# A nanobody against a DUF3139 domain-containing protein

The surface this nanobody covers is built from β-strands and a short helix of a DUF3139 domain-containing protein from Eubacteriales. Aromatic and aliphatic side chains fill its middle, with charged groups around the rim. Nothing here is measured: all structures and binding outcomes are computed predictions.

Target sequence: MKGDAVKKYWKRIMVGVTFLVIAWTALKPEYRVVFQLRSSGRDYTETMVCVVVKHVWLKKQLDKTADEVVREHRRINYDTPTNEITLIFYRSMKDFDNGIGWKQYTYRADGNEVELIAEDSWP

Starting nanobody: QVQLVESGGRLVQTGGSLRLSCAASGDISSIVIMGWFRQAPGKEREFVAAIYRKSGEAYYADSVAGRFTISRDNAKNTVALQMNSLKPEDTAIYYCAAFTFTDLETLAPYWGQGTQVTVSS

Here is the predicted structure of the unmutated complex.
Amino acid sequence: MKGDAVKKYWKRIMVGVTFLVIAWTALKPEYRVVFQLRSSGRDYTETMVCVVVKHVWLKKQLDKTADEVVREHRRINYDTPTNEITLIFYRSMKDFDNGIGWKQYTYRADGNEVELIAEDSWP
Amino acid sequence: QVQLVESGGRLVQTGGSLRLSCAASGDISSIVIMGWFRQAPGKEREFVAAIYRKSGEAYYADSVAGRFTISRDNAKNTVALQMNSLKPEDTAIYYCAAFTFTDLETLAPYWGQGTQVTVSS
Repeated sequence: MKGDAVKKYWKRIMVGVTFLVIAWTALKPEYRVVFQLRSSGRDYTETMVCVVVKHVWLKKQLDKTADEVVREHRRINYDTPTNEITLIFYRSMKDFDNGIGWKQYTYRADGNEVELIAEDSWP
Repeated sequence: QVQLVESGGRLVQTGGSLRLSCAASGDISSIVIMGWFRQAPGKEREFVAAIYRKSGEAYYADSVAGRFTISRDNAKNTVALQMNSLKPEDTAIYYCAAFTFTDLETLAPYWGQGTQVTVSS
């Protein structure tokens, strides 16, 4: 008799979990490059890339997003090499408009592969 | 629409100082970032300095860091570039830029006509 009540609650839990999984997969992390600046010195070129993210809440998601942004930027800009790429992440366009950054990642991009060399947080 | 008018470019001696100004008019509320770019003969336009309109946070190219200072006056909708310790390599046409929101939630530039800065030996 109590086993039937547990199965009912478990089905309700499973339906709730299924909704959460569906919502989570439908809310995939997205990003948009909204601005970038390239600055060249005599022997050193650096690029700042401003990125607004959507559906990114955890550091692990942001780390993966940062790697993807750098990879895509290098693919698109293969004929305009840069020594260093700095990503500045913003949680919203409003935050970008107000200059309120979330996280900054700095990558060395001199070679065939990129290397994360620094990350900093804003408030 | 945003209109930008630069002023202040002239001939100066090496080691001298010069202040450029840029006045913005039109849809000011759409401006997120203002800045200065320059183009020397035979070269591509390059970034010099930028400032967020609201926060005042500023960014500089390595070639000018420590010598140039960007500032803004939101009451007058102007941005200024104080250029100190000028070198012949700073000779260029200096363009004011305003980066504004688009319908695609990205920034797009408006450019001024440019002002000539010439640094003599």

Numbering runs sequentially along each chain and follows no antibody scheme. At the outset, the binder's CDR1 and CDR3 gather around the target's Phe35 and Phe96, CDR2 reaches target Tyr90 and Asp97, and framework Phe37 and Phe47 cover target Leu37. Every mutation is made in the binder and compared with the working design, the best so far, which is initially this starting sequence.

## F101N + E105M

At first pass, F101N + E105M seems to hurt predicted binding. In CDR3, Phe101 lies against target Met93 and Asp97, and Glu105 also touches Met93. The variant cannot be placed reliably, so its contacts are unknown. Exchanging a ring for a small amide plausibly uncovers the helix, though either mutation could be responsible.

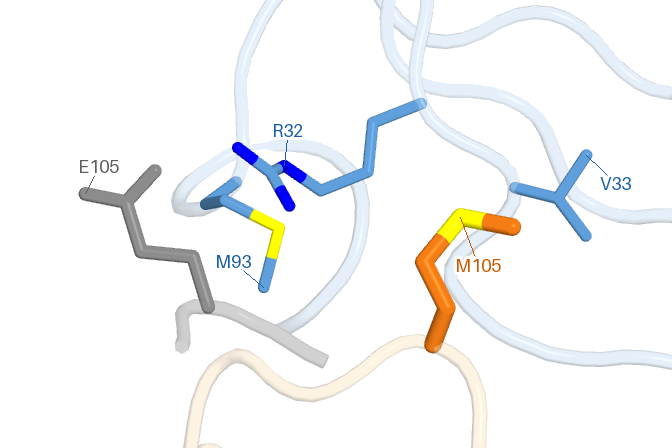
E105M near target Arg32, Val33 and Met93, overlaid on the earlier pose, with the old side chain gray, the new one orange and target residues blue. The close-ups each come from a single predicted structure, whose polar contacts are dashed; only those that persist from model to model count as bonds in the text.

## I31T + L107H

I31T + L107H appears to impair modelled binding. Ile31 in CDR1 has no stable target contact. Leu107 in CDR3 forms a backbone hydrogen bond with target Val34 and rests against Phe35 and Phe96. No dependable pose emerges, but polar histidine beside two phenylalanines is the likelier problem.

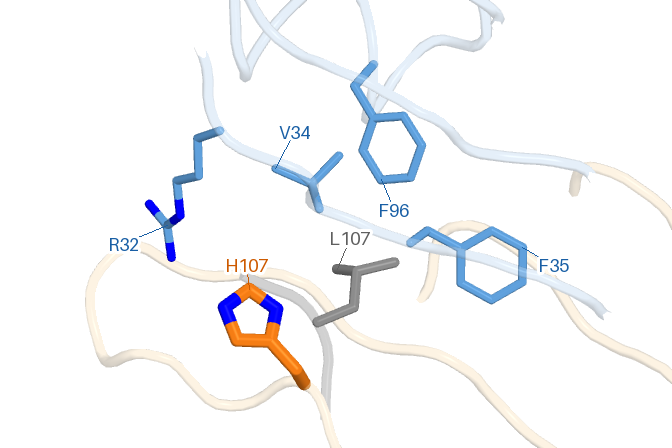
L107H with target Arg32, Val34, Phe35 and Phe96.

## K54R + E105G

Should the binder carry K54R + E105G, its affinity is expected to fall. Lys54 in CDR2 forms a salt bridge with target Asp97. Arginine keeps the charge but alters its geometry, while glycine removes the side chain touching target Met93 and may loosen CDR3. With the pose uncertain, the cause stays open.

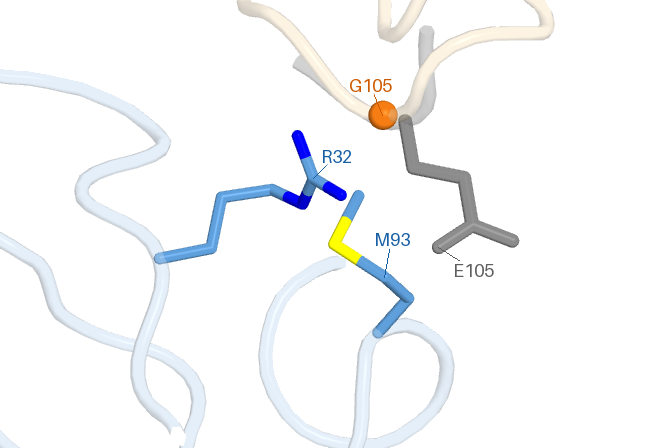
E105G near target Arg32 and Met93, overlaid on the earlier pose.

## Y52K + F99A

The Y52K + F99A variant is predicted to engage the target far less strongly than the working design. Tyr52 in CDR2 hydrogen-bonds to target Tyr90 and lies against Phe96 and Gly99, while Phe99 in CDR3 meets target Phe35. Removing both rings probably strips much of the nonpolar contact, and no settled pose is found.

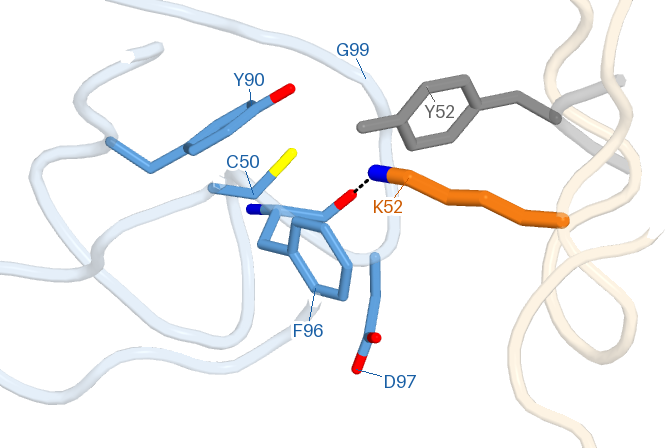
Y52K among target Cys50, Tyr90, Phe96, Asp97 and Gly99.

## K54S + F99W + L107F

Here K54S + F99W + L107F sharply lowers predicted binding. Serine cannot keep the salt bridge to target Asp97, and the other mutations enlarge two side chains that already touch target Phe35. Crowding may contribute, although the variant's placement is too uncertain to show it.

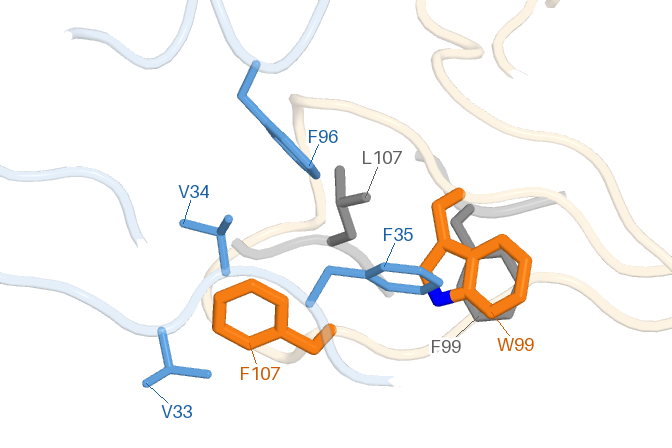
L107F and F99W with target Val33, Val34, Phe35 and Phe96, overlaid on the earlier pose.

## L104H + L107K

For L104H + L107K, the computed verdict is an impaired binder. Leu104 in CDR3 hydrogen-bonds to target Arg32 through its backbone, which histidine could also do. Lysine at 107, however, would put a charge beside target Phe35 and Phe96. That seems the greater cost, but there is no trustworthy pose to confirm it.

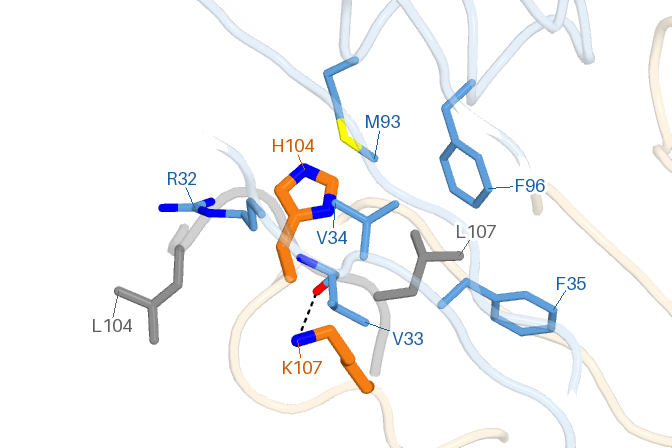
L107K and L104H with target Arg32, Val33, Val34, Phe35, Met93 and Phe96.

## I31L + Y52F + K54G

On a first look, I31L + Y52F + K54G seems to hurt predicted binding severely. The change at 31 is conservative, but the others remove the hydroxyl that suits target Tyr90 and the charge that pairs with Asp97. The binder finds no clear position, perhaps because CDR2 loses these polar anchors together.

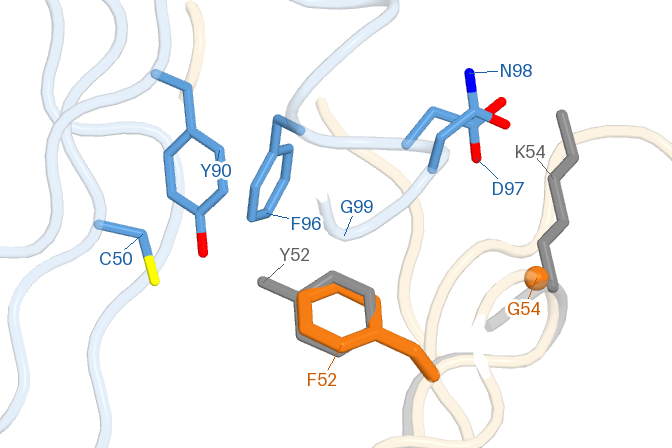
Y52F and K54G with target Cys50, Tyr90, Phe96, Asp97, Asn98 and Gly99, overlaid on the earlier pose.

## A50W + L104F

A50W + L104F appears to improve modelled binding greatly. Ala50 in CDR2 only grazes target Leu37, whereas tryptophan spreads across Phe35, Leu37, Cys50 and Ile88, apparently filling a vacant hydrophobic space. Phe104 simply keeps the backbone bond to target Arg32.

The framework also gains contacts: binder Glu46 hydrogen-bonds to target Ser39, and Phe47 meets target Arg38. Lys54 loses its close packing against Asp97. The contacts point to the tryptophan, though this pair does not isolate it. Both mutations enter the working design.

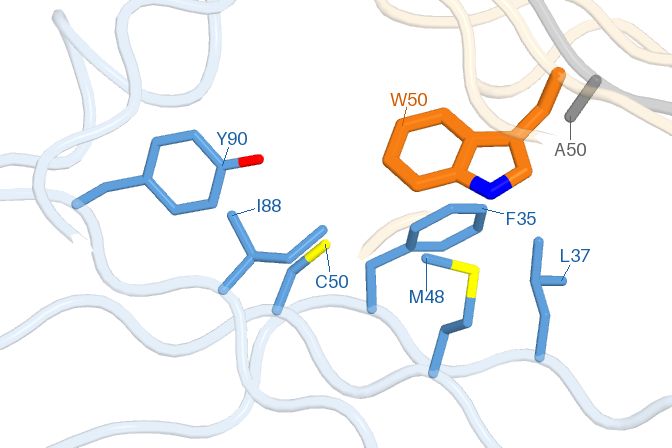
A50W among target Phe35, Leu37, Met48, Cys50, Ile88 and Tyr90.

## E57K + E105D

With E57K + E105D, affinity is expected to hold about steady. In CDR2, Glu57 hydrogen-bonds to target Trp122, and lysine trades this for contact with Pro123. Glu105 now only brushes the target, while aspartate settles against Met93. Binder Trp50 loses touch with target Ile88. The exchanges seem to balance, and neither mutation is kept.

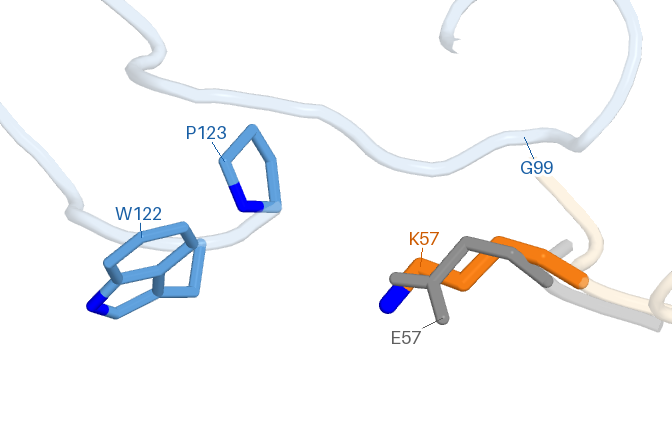
E57K near target Gly99, Trp122 and Pro123.

## Y52N + F99V + L107T

The Y52N + F99V + L107T variant is predicted to bind far less strongly than the working design. All three side chains shrink where they meet the target's aromatic residues: 52 at Tyr90 and Phe96, 99 at Phe35, and 107 at Phe35 and Phe96. Lost hydrophobic coverage may explain why no pose is well defined.

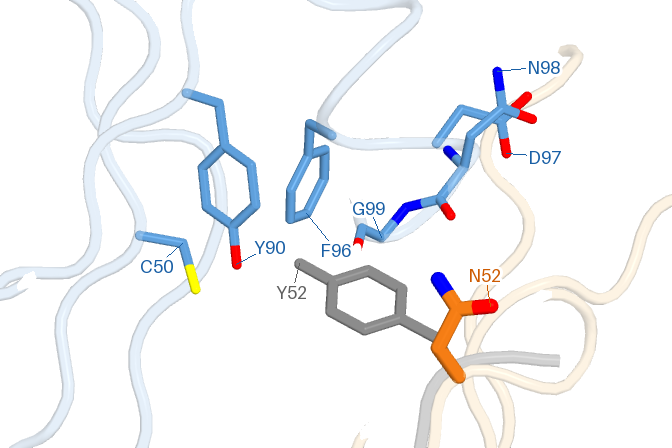
Y52N with target Cys50, Tyr90, Phe96, Asp97, Asn98 and Gly99, overlaid on the earlier pose.

## Y52R + Y59H

Here Y52R + Y59H lowers predicted binding. Arg52 still hydrogen-bonds to target Tyr90 and adds a bond to the Phe96 backbone, but it loses tyrosine's packing against both residues. His59 in CDR2 gives up tyrosine's contacts with target Met48 and Ile88.

Elsewhere, binder Ile33 leaves target Phe96 and binder Glu46 leaves Ser39, while Val32, Trp50 and Lys54 gain contacts. The added hydrogen bond evidently does not make up for the losses.

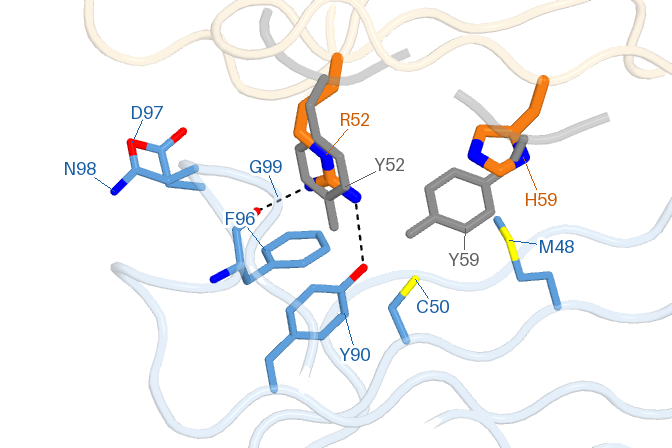
Y52R and Y59H with target Met48, Cys50, Tyr90, Phe96, Asp97, Asn98 and Gly99.

## E57K + F104L + E105D

For E57K + F104L + E105D, the computed verdict is a roughly equivalent binder. Lys57 only skims target Trp122 and Pro123, Asp105 touches Met93, and Trp50 again loses Ile88. Leu104 keeps the backbone bond to target Arg32.

This design differs from E57K + E105D only at 104, so leucine and phenylalanine seem interchangeable there. That supports A50W as the source of the earlier gain. The working design is unchanged.

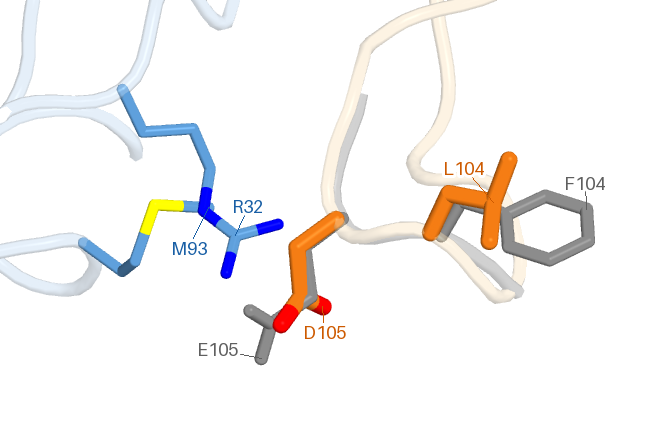
E105D and F104L near target Arg32 and Met93.

## Y52V + T106F

At first pass, Y52V + T106F seems to hurt predicted binding greatly. Valine lacks the reach and hydroxyl that tyrosine offers target Tyr90. Thr106 in CDR3 lightly touches target Val33 and Val34, where a ring might disturb the neighbouring backbone bond. The pose is too doubtful to separate these possibilities.

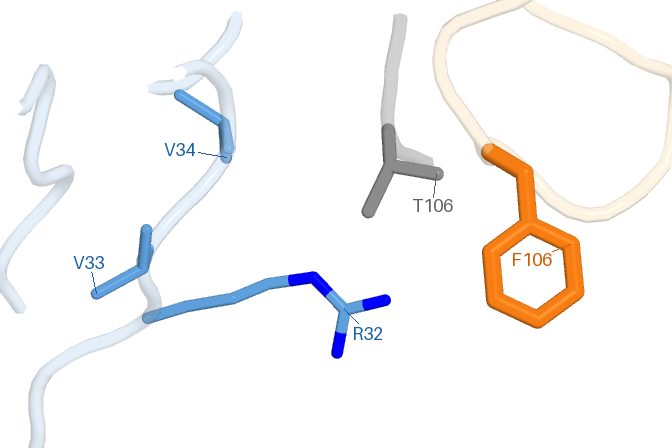
T106F beside target Arg32, Val33 and Val34, overlaid on the earlier pose.

## F99I + E105N + L107V

F99I + E105N + L107V appears to impair modelled binding severely, leaving no reliable pose. Glu105 makes only slight contact, so suspicion falls on the two residues against target Phe35. Both stay hydrophobic but become smaller and β-branched, suggesting that this patch needs a particular shape.

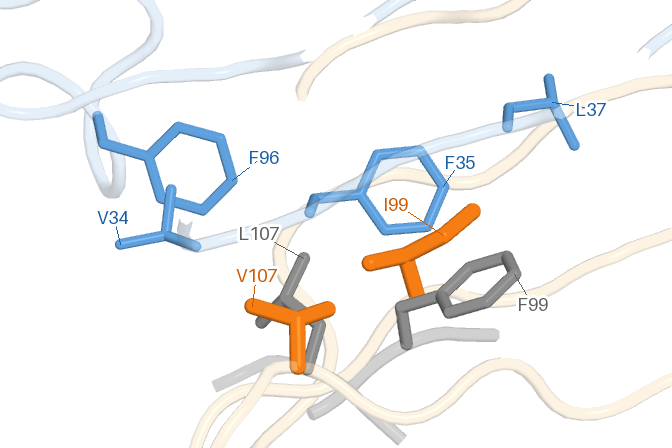
L107V and F99I with target Val34, Phe35, Leu37 and Phe96.

## S55R + L107I

Should the binder carry S55R + L107I, its affinity is expected to fall steeply. Ser55 in CDR2 touches target Gly99, and arginine adds bulk and charge there. Isoleucine moves leucine's branch nearer the backbone, possibly disturbing the bond to target Val34 or the fit against Phe35 and Phe96. Without a credible pose, either could be the cause.

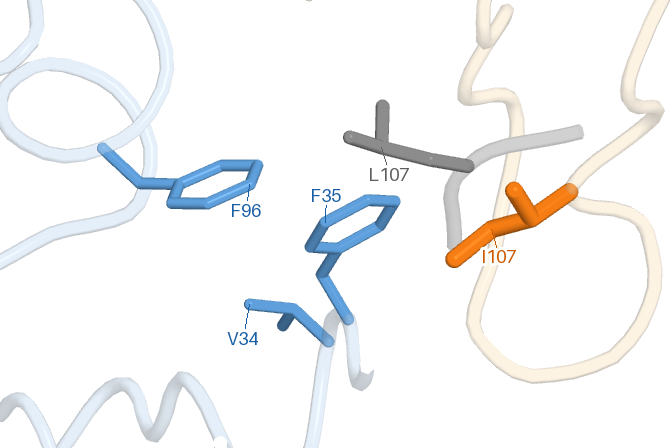
L107I with target Val34, Phe35 and Phe96.

## Y52D + F101K

The Y52D + F101K variant is predicted to engage the target far less strongly than the working design. Tyr52 and Phe101 both touch target Phe96, and Phe101 also covers Met93 and Asp97. Charged replacements would be costly to bury on this largely nonpolar face, which may be why the binder has no definite placement.

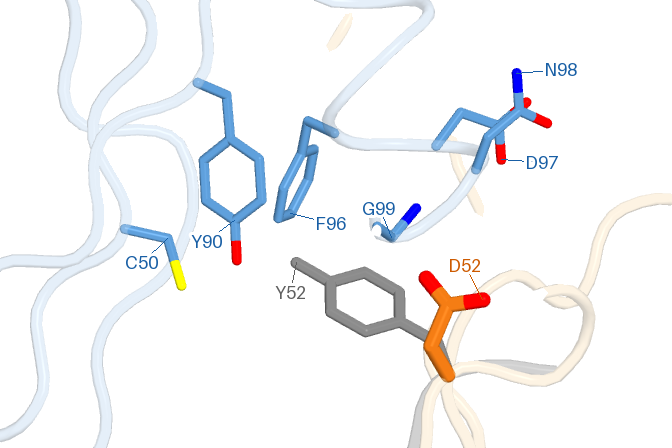
Y52D with target Cys50, Tyr90, Phe96, Asp97, Asn98 and Gly99, overlaid on the earlier pose.

## S55R + E57K + Y59F

Here S55R + E57K + Y59F raises predicted binding. Where serine only touched target Gly99, Arg55 hydrogen-bonds to the backbone of Gly99, Trp122 and Pro123. Lys57 exchanges glutamate's bond to Trp122 for contact with Pro123. Phe59 retains Met48 and Ile88 and also reaches Pro123.

Binder Tyr52 leaves target Phe96 but bonds to the Pro123 backbone, while Val32 gains Phe96 and Trp50 gains Met48. Together the mutations seem to secure the target's C-terminal end, though none can be credited alone. The result also makes L107I the likelier liability in S55R + L107I. All three are carried forward.

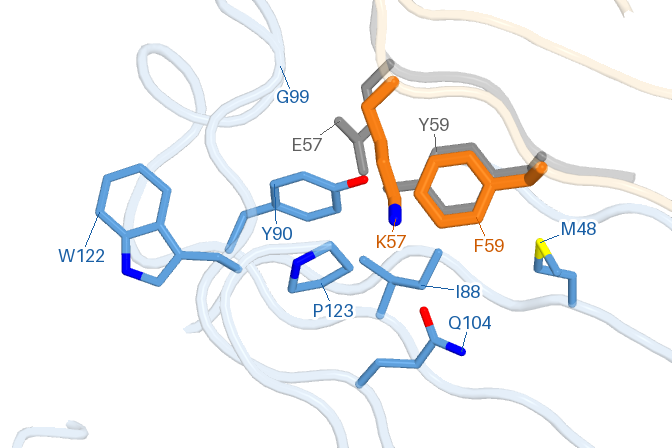
Y59F and E57K with target Met48, Ile88, Tyr90, Gly99, Gln104, Trp122 and Pro123.

## What the target asks of a binder

The best design overall carries A50W + S55R + E57K + Y59F + L104F. It is predicted to bind far better than the starting nanobody, with a confidently modelled interface.

Final nanobody: QVQLVESGGRLVQTGGSLRLSCAASGDISSIVIMGWFRQAPGKEREFVAWIYRKRGKAFYADSVAGRFTISRDNAKNTVALQMNSLKPEDTAIYYCAAFTFTDFETLAPYWGQGTQVTVSS

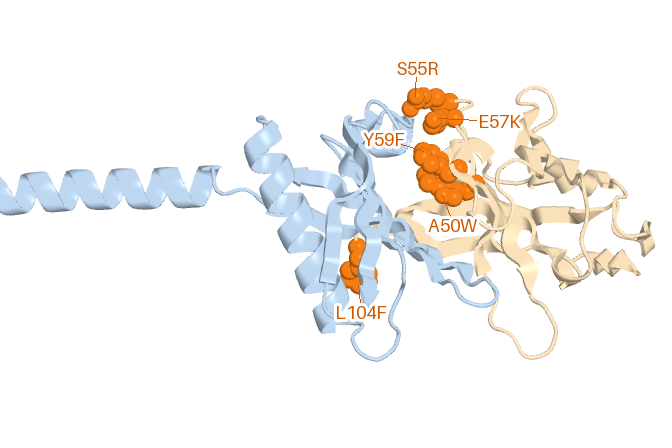
The final complex, with the target pale blue, the binder pale orange and side chains that differ from the start as orange spheres.

The predictions favor a large aromatic at binder position 50, covering target Phe35, Leu37, Met48, Cys50 and Ile88. They also favor keeping Tyr52 against target Tyr90, Phe99 against Phe35, Phe101 along the helix, and Leu107 against Phe35 and Phe96 with its backbone bonded to Val34. Every design that replaces one of these four fares worse, although always with other mutations present.

At the rim, the models favor Lys54 beside target Asp97, and the combination of Arg55, Lys57 and Phe59 around the target's C-terminal end. Position 104 works through its backbone and accepts leucine or phenylalanine, while 57 and 105 tolerate some change.

What the predictions disfavor is exchanging the central rings for small or charged groups, or reshaping Leu107, even with another hydrophobic residue.